# Nanobody mutations at the surface of a Lacimicrobium BLUF domain

## The starting design

The target is a BLUF domain-containing protein from Lacimicrobium, possibly a single domain of it, and the binder is a 118-residue nanobody. All structures and effects described here are computed predictions, with no binding measurements behind them.

Target sequence: MTQQRLYQLIYISDATGPVTQTILDDIAIQAKIYNAGVQITGRLLATDKHFIQVLEGGKGEVEALMGKISEDKRHHNLRILSRGPVVGREFSQWSMGVKGYLDEQEQQDMIQILNMYGANHSYSEEQVEALYFLIQKA

Starting nanobody: QVQLVESGGGLVQAGGSLRLSCAASRSTTPIYIMGWYRQAPGKQRELVADITSGGKTTYADSVKGRFTIARDNAKNTAYLQMNSLKPEDTAVYYCNAVLSGIDREELWGQGTQVTVSS

Residues are numbered sequentially along each chain, not by an antibody scheme. The nanobody sits on the target's R83–P85 strand, the loop that follows it, and the N-terminal segment. Binder I102, D103 and R104 in CDR3 run alongside the strand, while Y32 and I33 in CDR1 and T52 and K56 in CDR2 cover the target's P85–V87 stretch. Target R5 forms salt bridges with binder D50 and E106 and a hydrogen bond with N96. Framework residues E46 and L47 reach target T2 and Q3.

Each round mutates the best design so far, called the parent, and is compared with it.

## CDR3 and the neighboring loops

Round 1 combines K56Q, N96Q, G101Y and I102E. In the parent, K56 lies against target V87 and hydrogen-bonds to its backbone, N96 bonds to R5, G101 grazes E125, and I102 contacts L81 and pairs backbones with R83. The result is a large predicted loss. The variant cannot be placed reliably on the target, and no single mutation can be blamed.

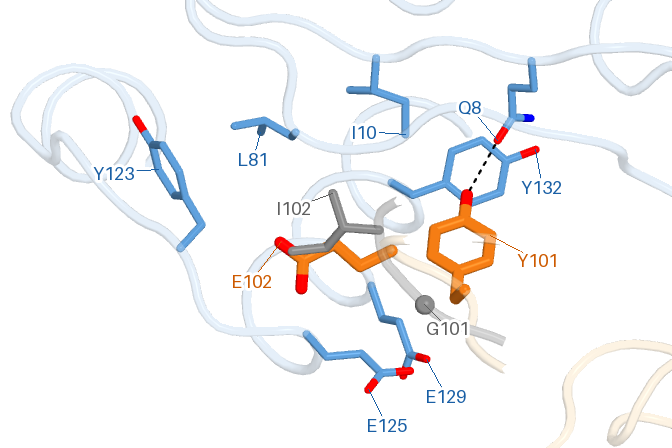
Binder mutations I102E and G101Y near target L81, Y123 and E125, with old side chains in gray, new ones in orange and target residues in blue. Here and below, any dashes link polar atoms that lie close in one sampled model; the text goes by what most predictions agree on, which may be fewer bonds.

Round 2 tests Y32D, K56Q, G101Q and R104N. Y32 rests on target V86, K56 holds V87, G101 brushes E125, and R104 lies over R83 and G84, hydrogen-bonding to the backbone from R83 to P85. Predicted affinity is much lower, again without a dependable binding geometry. Both combinations remove the charge at position 56, but neither isolates that change.

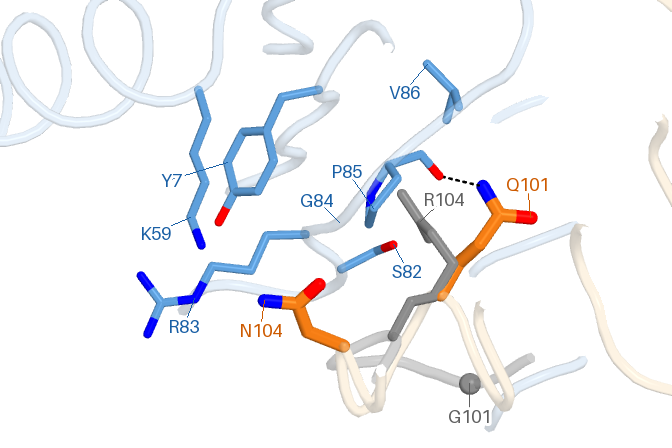
Binder mutations R104N and G101Q beside target R83, G84, P85 and V86.

## CDR2 beside the target's V87–E90 loop

Round 3 makes K56R alone, replacing the lysine that lies on target V87 and bonds to its backbone. Predicted affinity is essentially unchanged, and the parent stays. The arginine forms a salt bridge with target E90, but the V87 contacts disappear and binder I33 comes off P85. The new charge pair may simply offset what is lost.

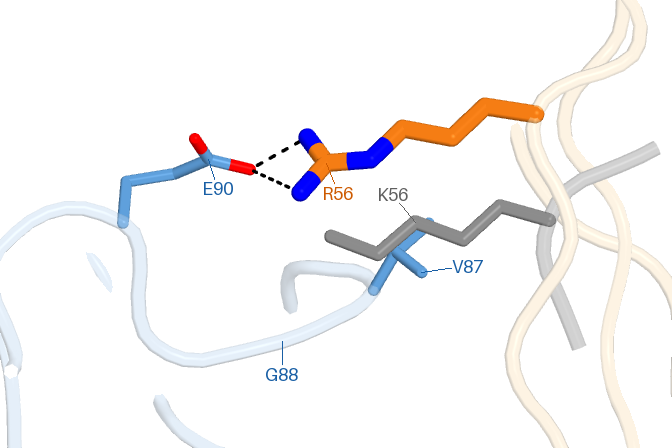
Binder mutation K56R with target V87, G88 and E90.

In round 4, T58D replaces a threonine that only skims target Q3 and V87. This gives a predicted gain and is carried forward. The aspartate makes only faint contact with V87 and G88. Elsewhere, binder Y37 gains a hydrogen bond to R5 and the G101 backbone gains one to E125, while I33 loses touch with R5. The local contacts do not explain the gain, although a negative charge may suit a site that includes target R5 and R89.

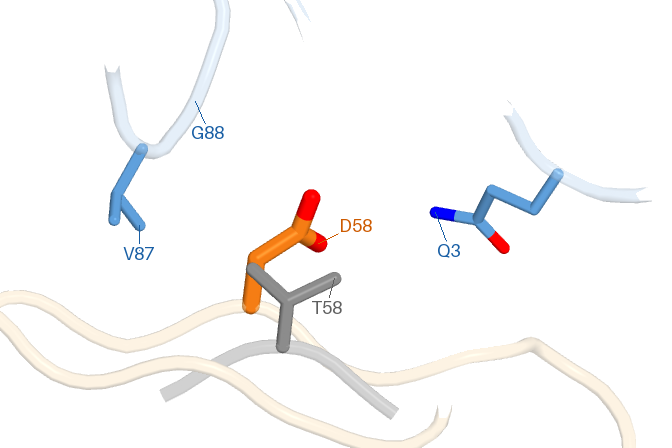
Binder mutation T58D with target Q3, V87 and G88.

## CDR3 at target R5 and P85

Round 5 introduces E106F, exchanging a glutamate that forms a salt bridge with target R5 for an aromatic ring. A large predicted loss follows, and the position of the nanobody becomes uncertain. The cause could be either the missing charge or the added bulk.

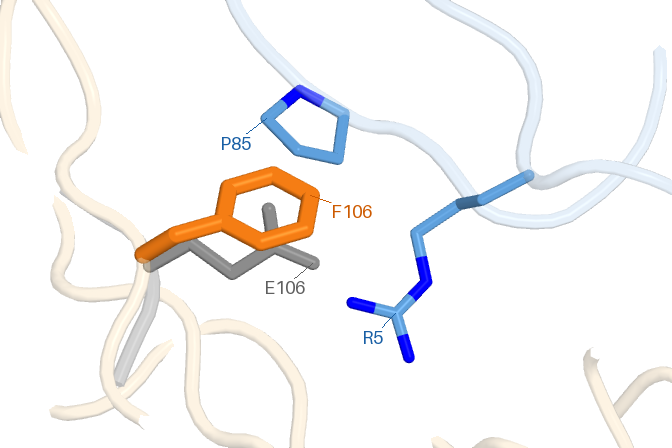
Binder mutation E106F near target R5 and P85.

Round 6 tries E106G, removing the same partner of R5 and leaving no side chain. Predicted affinity is again far lower, with no reliable complex. Since a large and a minimal replacement fare alike, loss of the carboxylate is the simplest explanation, and E106 is retained.

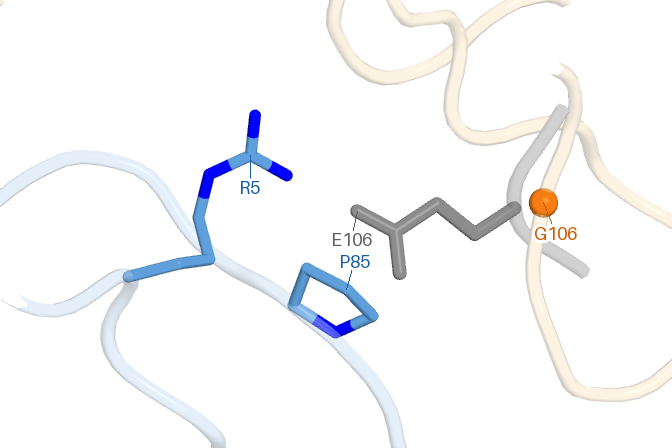
Binder mutation E106G near target R5 and P85, with the variant superimposed on the parent's pose.

Round 7 makes R104V at the arginine that covers target R83 and G84 and hydrogen-bonds along the strand's backbone. Predicted affinity is higher, and the variant becomes the parent. The valine gives up those bonds and simply rests on P85. Binder I33 regains R5, and L47 pairs backbones with Q3 and contacts Q4, while Y32 leaves V86 and Y37 leaves R5. A nonpolar side chain probably suits the proline ring, and removing a positive charge near target R83 may also help.

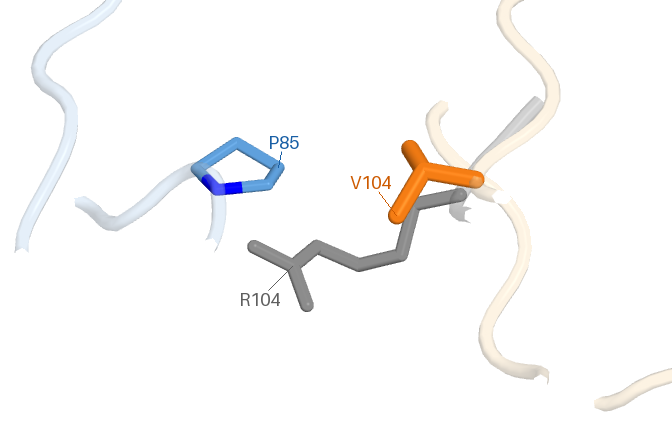
Binder mutation R104V at target P85, with the earlier binder superimposed on the new pose.

Round 8 follows with V104F, enlarging the side chain that sits on target P85. It brings a further predicted gain and is kept. The phenylalanine covers G84 as well as P85, and binder Y32 now hydrogen-bonds to the P85 backbone. Glycine has no side chain, so it likely leaves a flat patch where an aromatic ring can lie against both the strand and the proline.

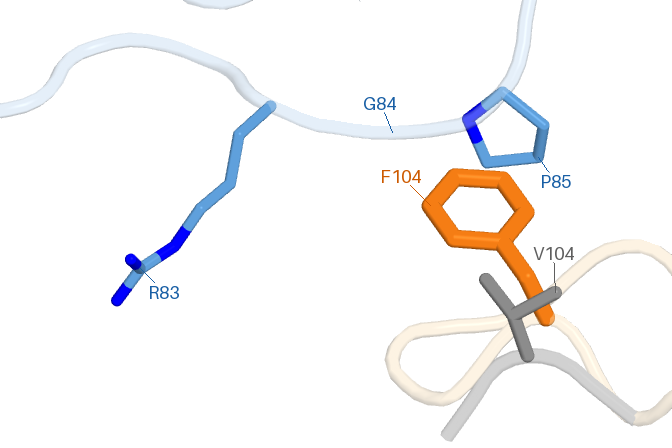
Binder mutation V104F over target R83, G84 and P85.

## Binder positions around target V87

Round 9 combines Y32S, I51P, T52I and F104Y. Y32 touches target P85 and bonds to its backbone, I51 is only marginally in contact with V87, T52 rests on V87, and F104 covers G84 and P85. Predicted affinity falls sharply, and no trustworthy arrangement emerges. A proline at position 51 could distort the strand leading into CDR2, but the effects are not separated, so the round says little about tyrosine at position 104.

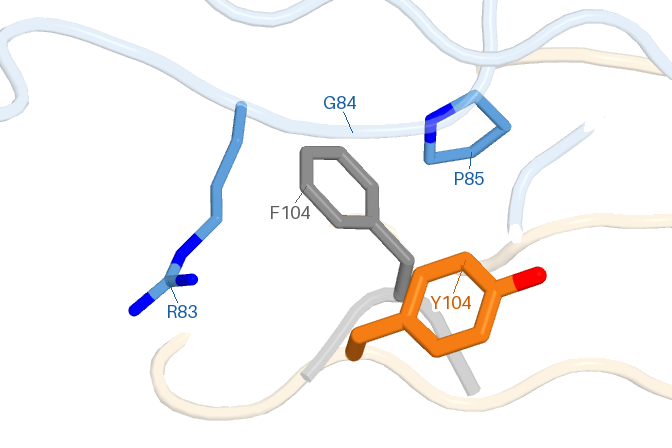
Binder mutation F104Y by target R83, G84 and P85, with the variant superimposed on the parent's pose.

Round 10 tests D58Y at the aspartate, which by now sits against target G88. The outcome is a large predicted loss. The tyrosine still contacts G88, but binder I33 loses V86. Losing the charge, adding a bulky ring, or both may be responsible.

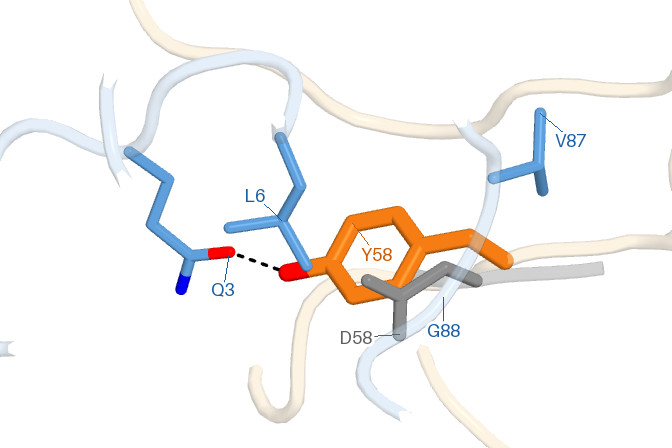
Binder mutation D58Y among target Q3, L6, V87 and G88.

In round 11, D58E keeps the charge next to target G88 and lengthens the side chain by one carbon. Predicted affinity is lower, though the drop is smaller than with tyrosine. The G88 contact persists, so the contacts offer no explanation. The comparison suggests that charge helps and that the shorter aspartate places it better.

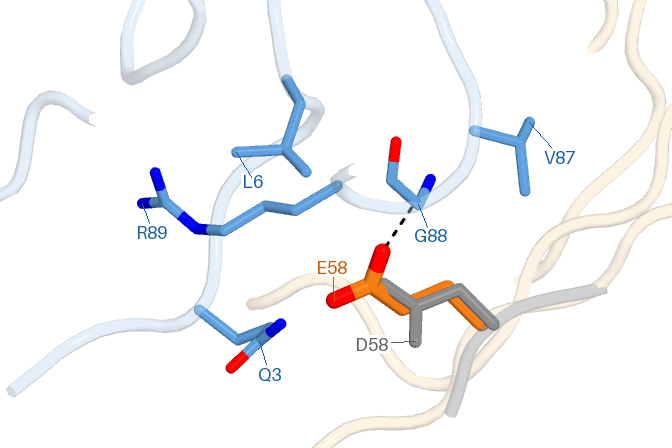
Binder mutation D58E near target V87, G88 and R89.

Round 12 makes T52N, replacing a threonine that lies against target V87. There is no clear predicted change, and the parent is retained. The asparagine touches V87 too, which suggests that either small polar residue can fill this position.

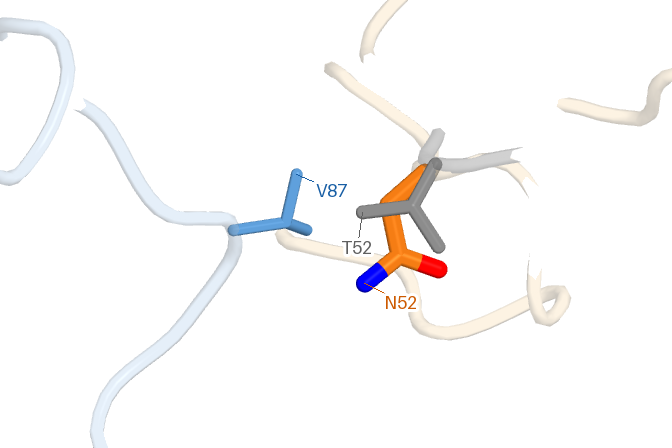
Binder mutation T52N against target V87.

Round 13 introduces K56N. In the current parent, the lysine forms a salt bridge with target E90 in addition to lying on V87 and bonding to its backbone. The mutation causes a large predicted loss and leaves the docking unresolved. Asparagine is neutral and probably too short to reach these partners. A need for a long, positive side chain would also fit the tolerance of arginine and the results of both combinations containing K56Q.

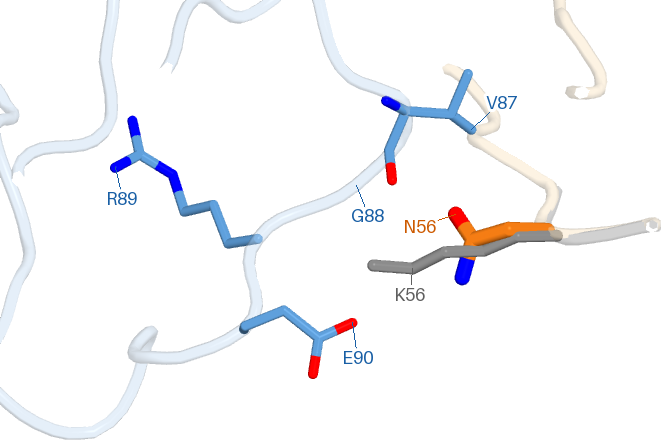
Binder mutation K56N near target V87, G88, R89 and E90, with the variant superimposed on the parent's pose.

Round 14 tests I33L at a residue that contacts target R5, P85, V86 and V87. Predicted affinity is much lower. The leucine keeps R5, P85 and V87 but loses V86. Because the two side chains are isomers, the effect probably comes from shape, with isoleucine's branch near the backbone fitting this surface more closely.

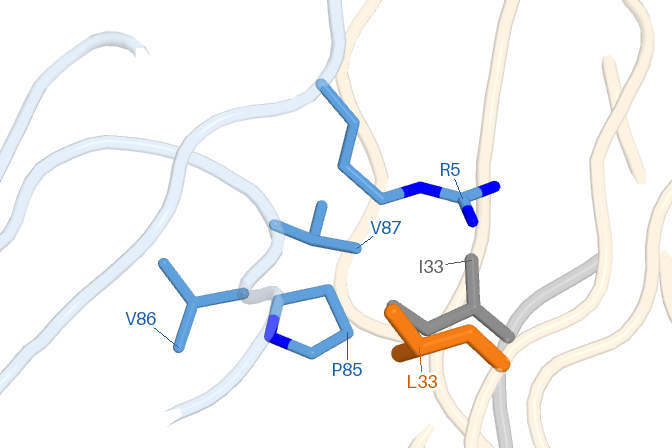
Binder mutation I33L against target R5, P85, V86 and V87.

Round 15 makes D58V, putting a small nonpolar residue in place of the aspartate on target G88. This produces a large predicted loss. The valine reaches T2 and V87 as well as G88, and binder Y37 touches R5, but I33 loses V86, as it does with D58Y. Broader contact evidently fails to compensate, and the series at position 58 points to a preference for a short, acidic side chain.

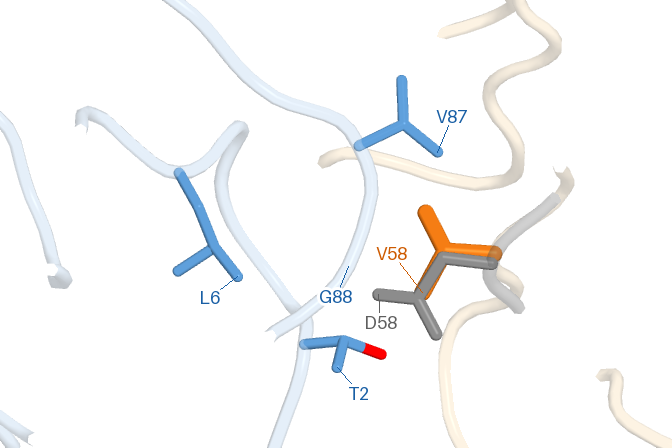
Binder mutation D58V among target T2, L6, V87 and G88.

## The R5 and P85 contacts on the target

Round 16 makes D50N at an aspartate that forms a salt bridge with target R5 and touches V87. Predicted affinity drops steeply. The asparagine keeps V87 but loses the salt bridge. Binder Y37 gains a hydrogen bond to R5, while I33 loses R5 and L47 loses its backbone pairing with Q3. As the side chain's shape hardly changes, the negative charge is likely what holds R5 and its neighbors in place.

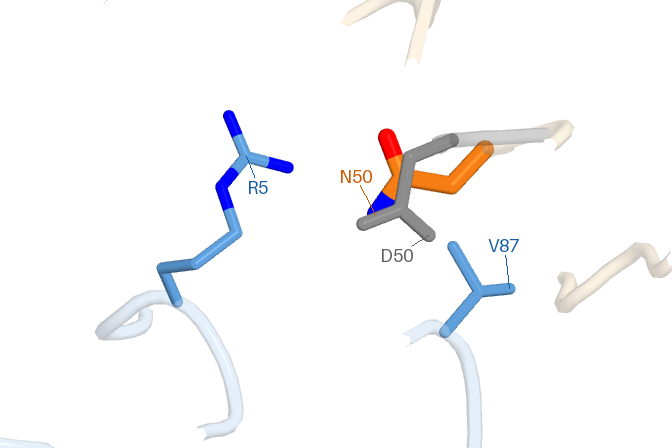
Binder mutation D50N with target R5 and V87.

Round 17 combines Y32W, T52N, I102P and F104W. Y32 touches target P85 and bonds to its backbone, T52 rests on V87, I102 no longer has a consistent target contact, and F104 covers G84 and P85. The combination gives a predicted gain and is adopted whole. W104 covers the same patch and adds a hydrogen bond to the R83 backbone. W32 keeps the bond to P85, N52 stays on V87, and P102 makes no lasting contact. The tryptophan's added bond is a plausible contributor, as is stiffening of CDR3 by proline, but only T52N has been tested alone, with no clear effect.

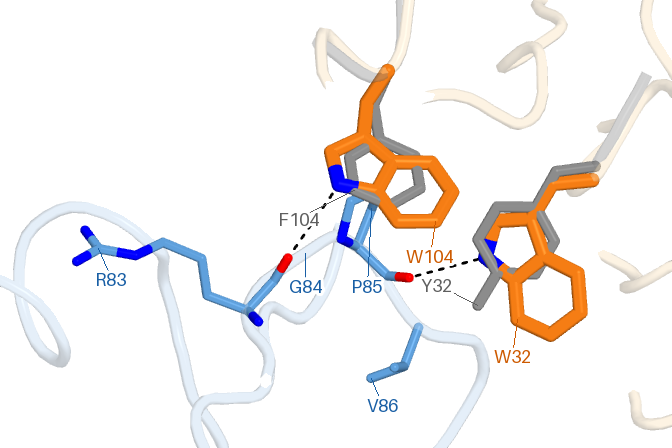
Binder mutations F104W and Y32W along target R83, G84, P85 and V86.

## The resulting complex

The best design overall is the round 17 variant, which differs from the start by Y32W, T52N, T58D, I102P and R104W. Its predicted affinity is much higher than that of the starting nanobody, and its interface is modelled with confidence.

Final nanobody: QVQLVESGGGLVQAGGSLRLSCAASRSTTPIWIMGWYRQAPGKQRELVADINSGGKTDYADSVKGRFTIARDNAKNTAYLQMNSLKPEDTAVYYCNAVLSGPDWEELWGQGTQVTVSS

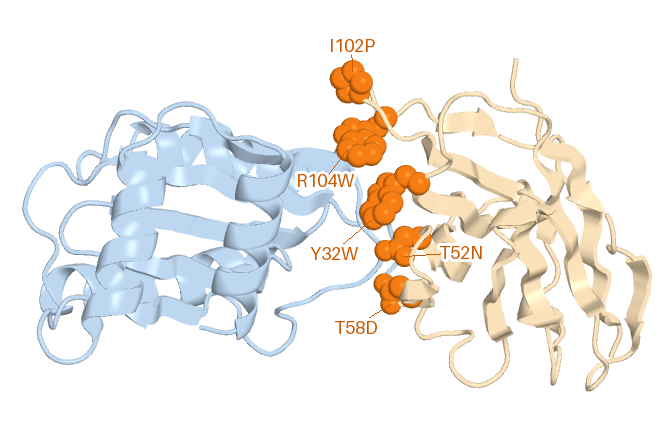
The whole final complex, with the target in pale blue, the binder in pale orange and side chains that differ from the start as orange spheres.

## What the target favors

The predictions favor a nonpolar center with well-placed charges around it. Binder position 33 is best as isoleucine, spanning target R5 and P85–V87. Position 104 favors an aromatic ring over G84 and P85, with phenylalanine preferred to valine and valine to arginine. The best design has tryptophan there and at position 32, both bonded to the target's backbone, although their individual contributions are unknown.

Target R5 calls for an aspartate at binder position 50, accompanied by a hydrogen bond from N96. E106 is also worth keeping, since both replacements bring large predicted losses, even though its salt bridge is not among the final contacts. Along the V87–E90 loop, the predictions favor lysine or arginine at binder position 56 and aspartate at 58, while position 52 accepts threonine or asparagine.

The changes to avoid are neutralizing binder positions 50, 56 or 106, placing a longer or nonpolar side chain at 58, and altering the branching at 33. On this surface, even substitutions as conservative as I33L, D50N and D58E lower predicted affinity.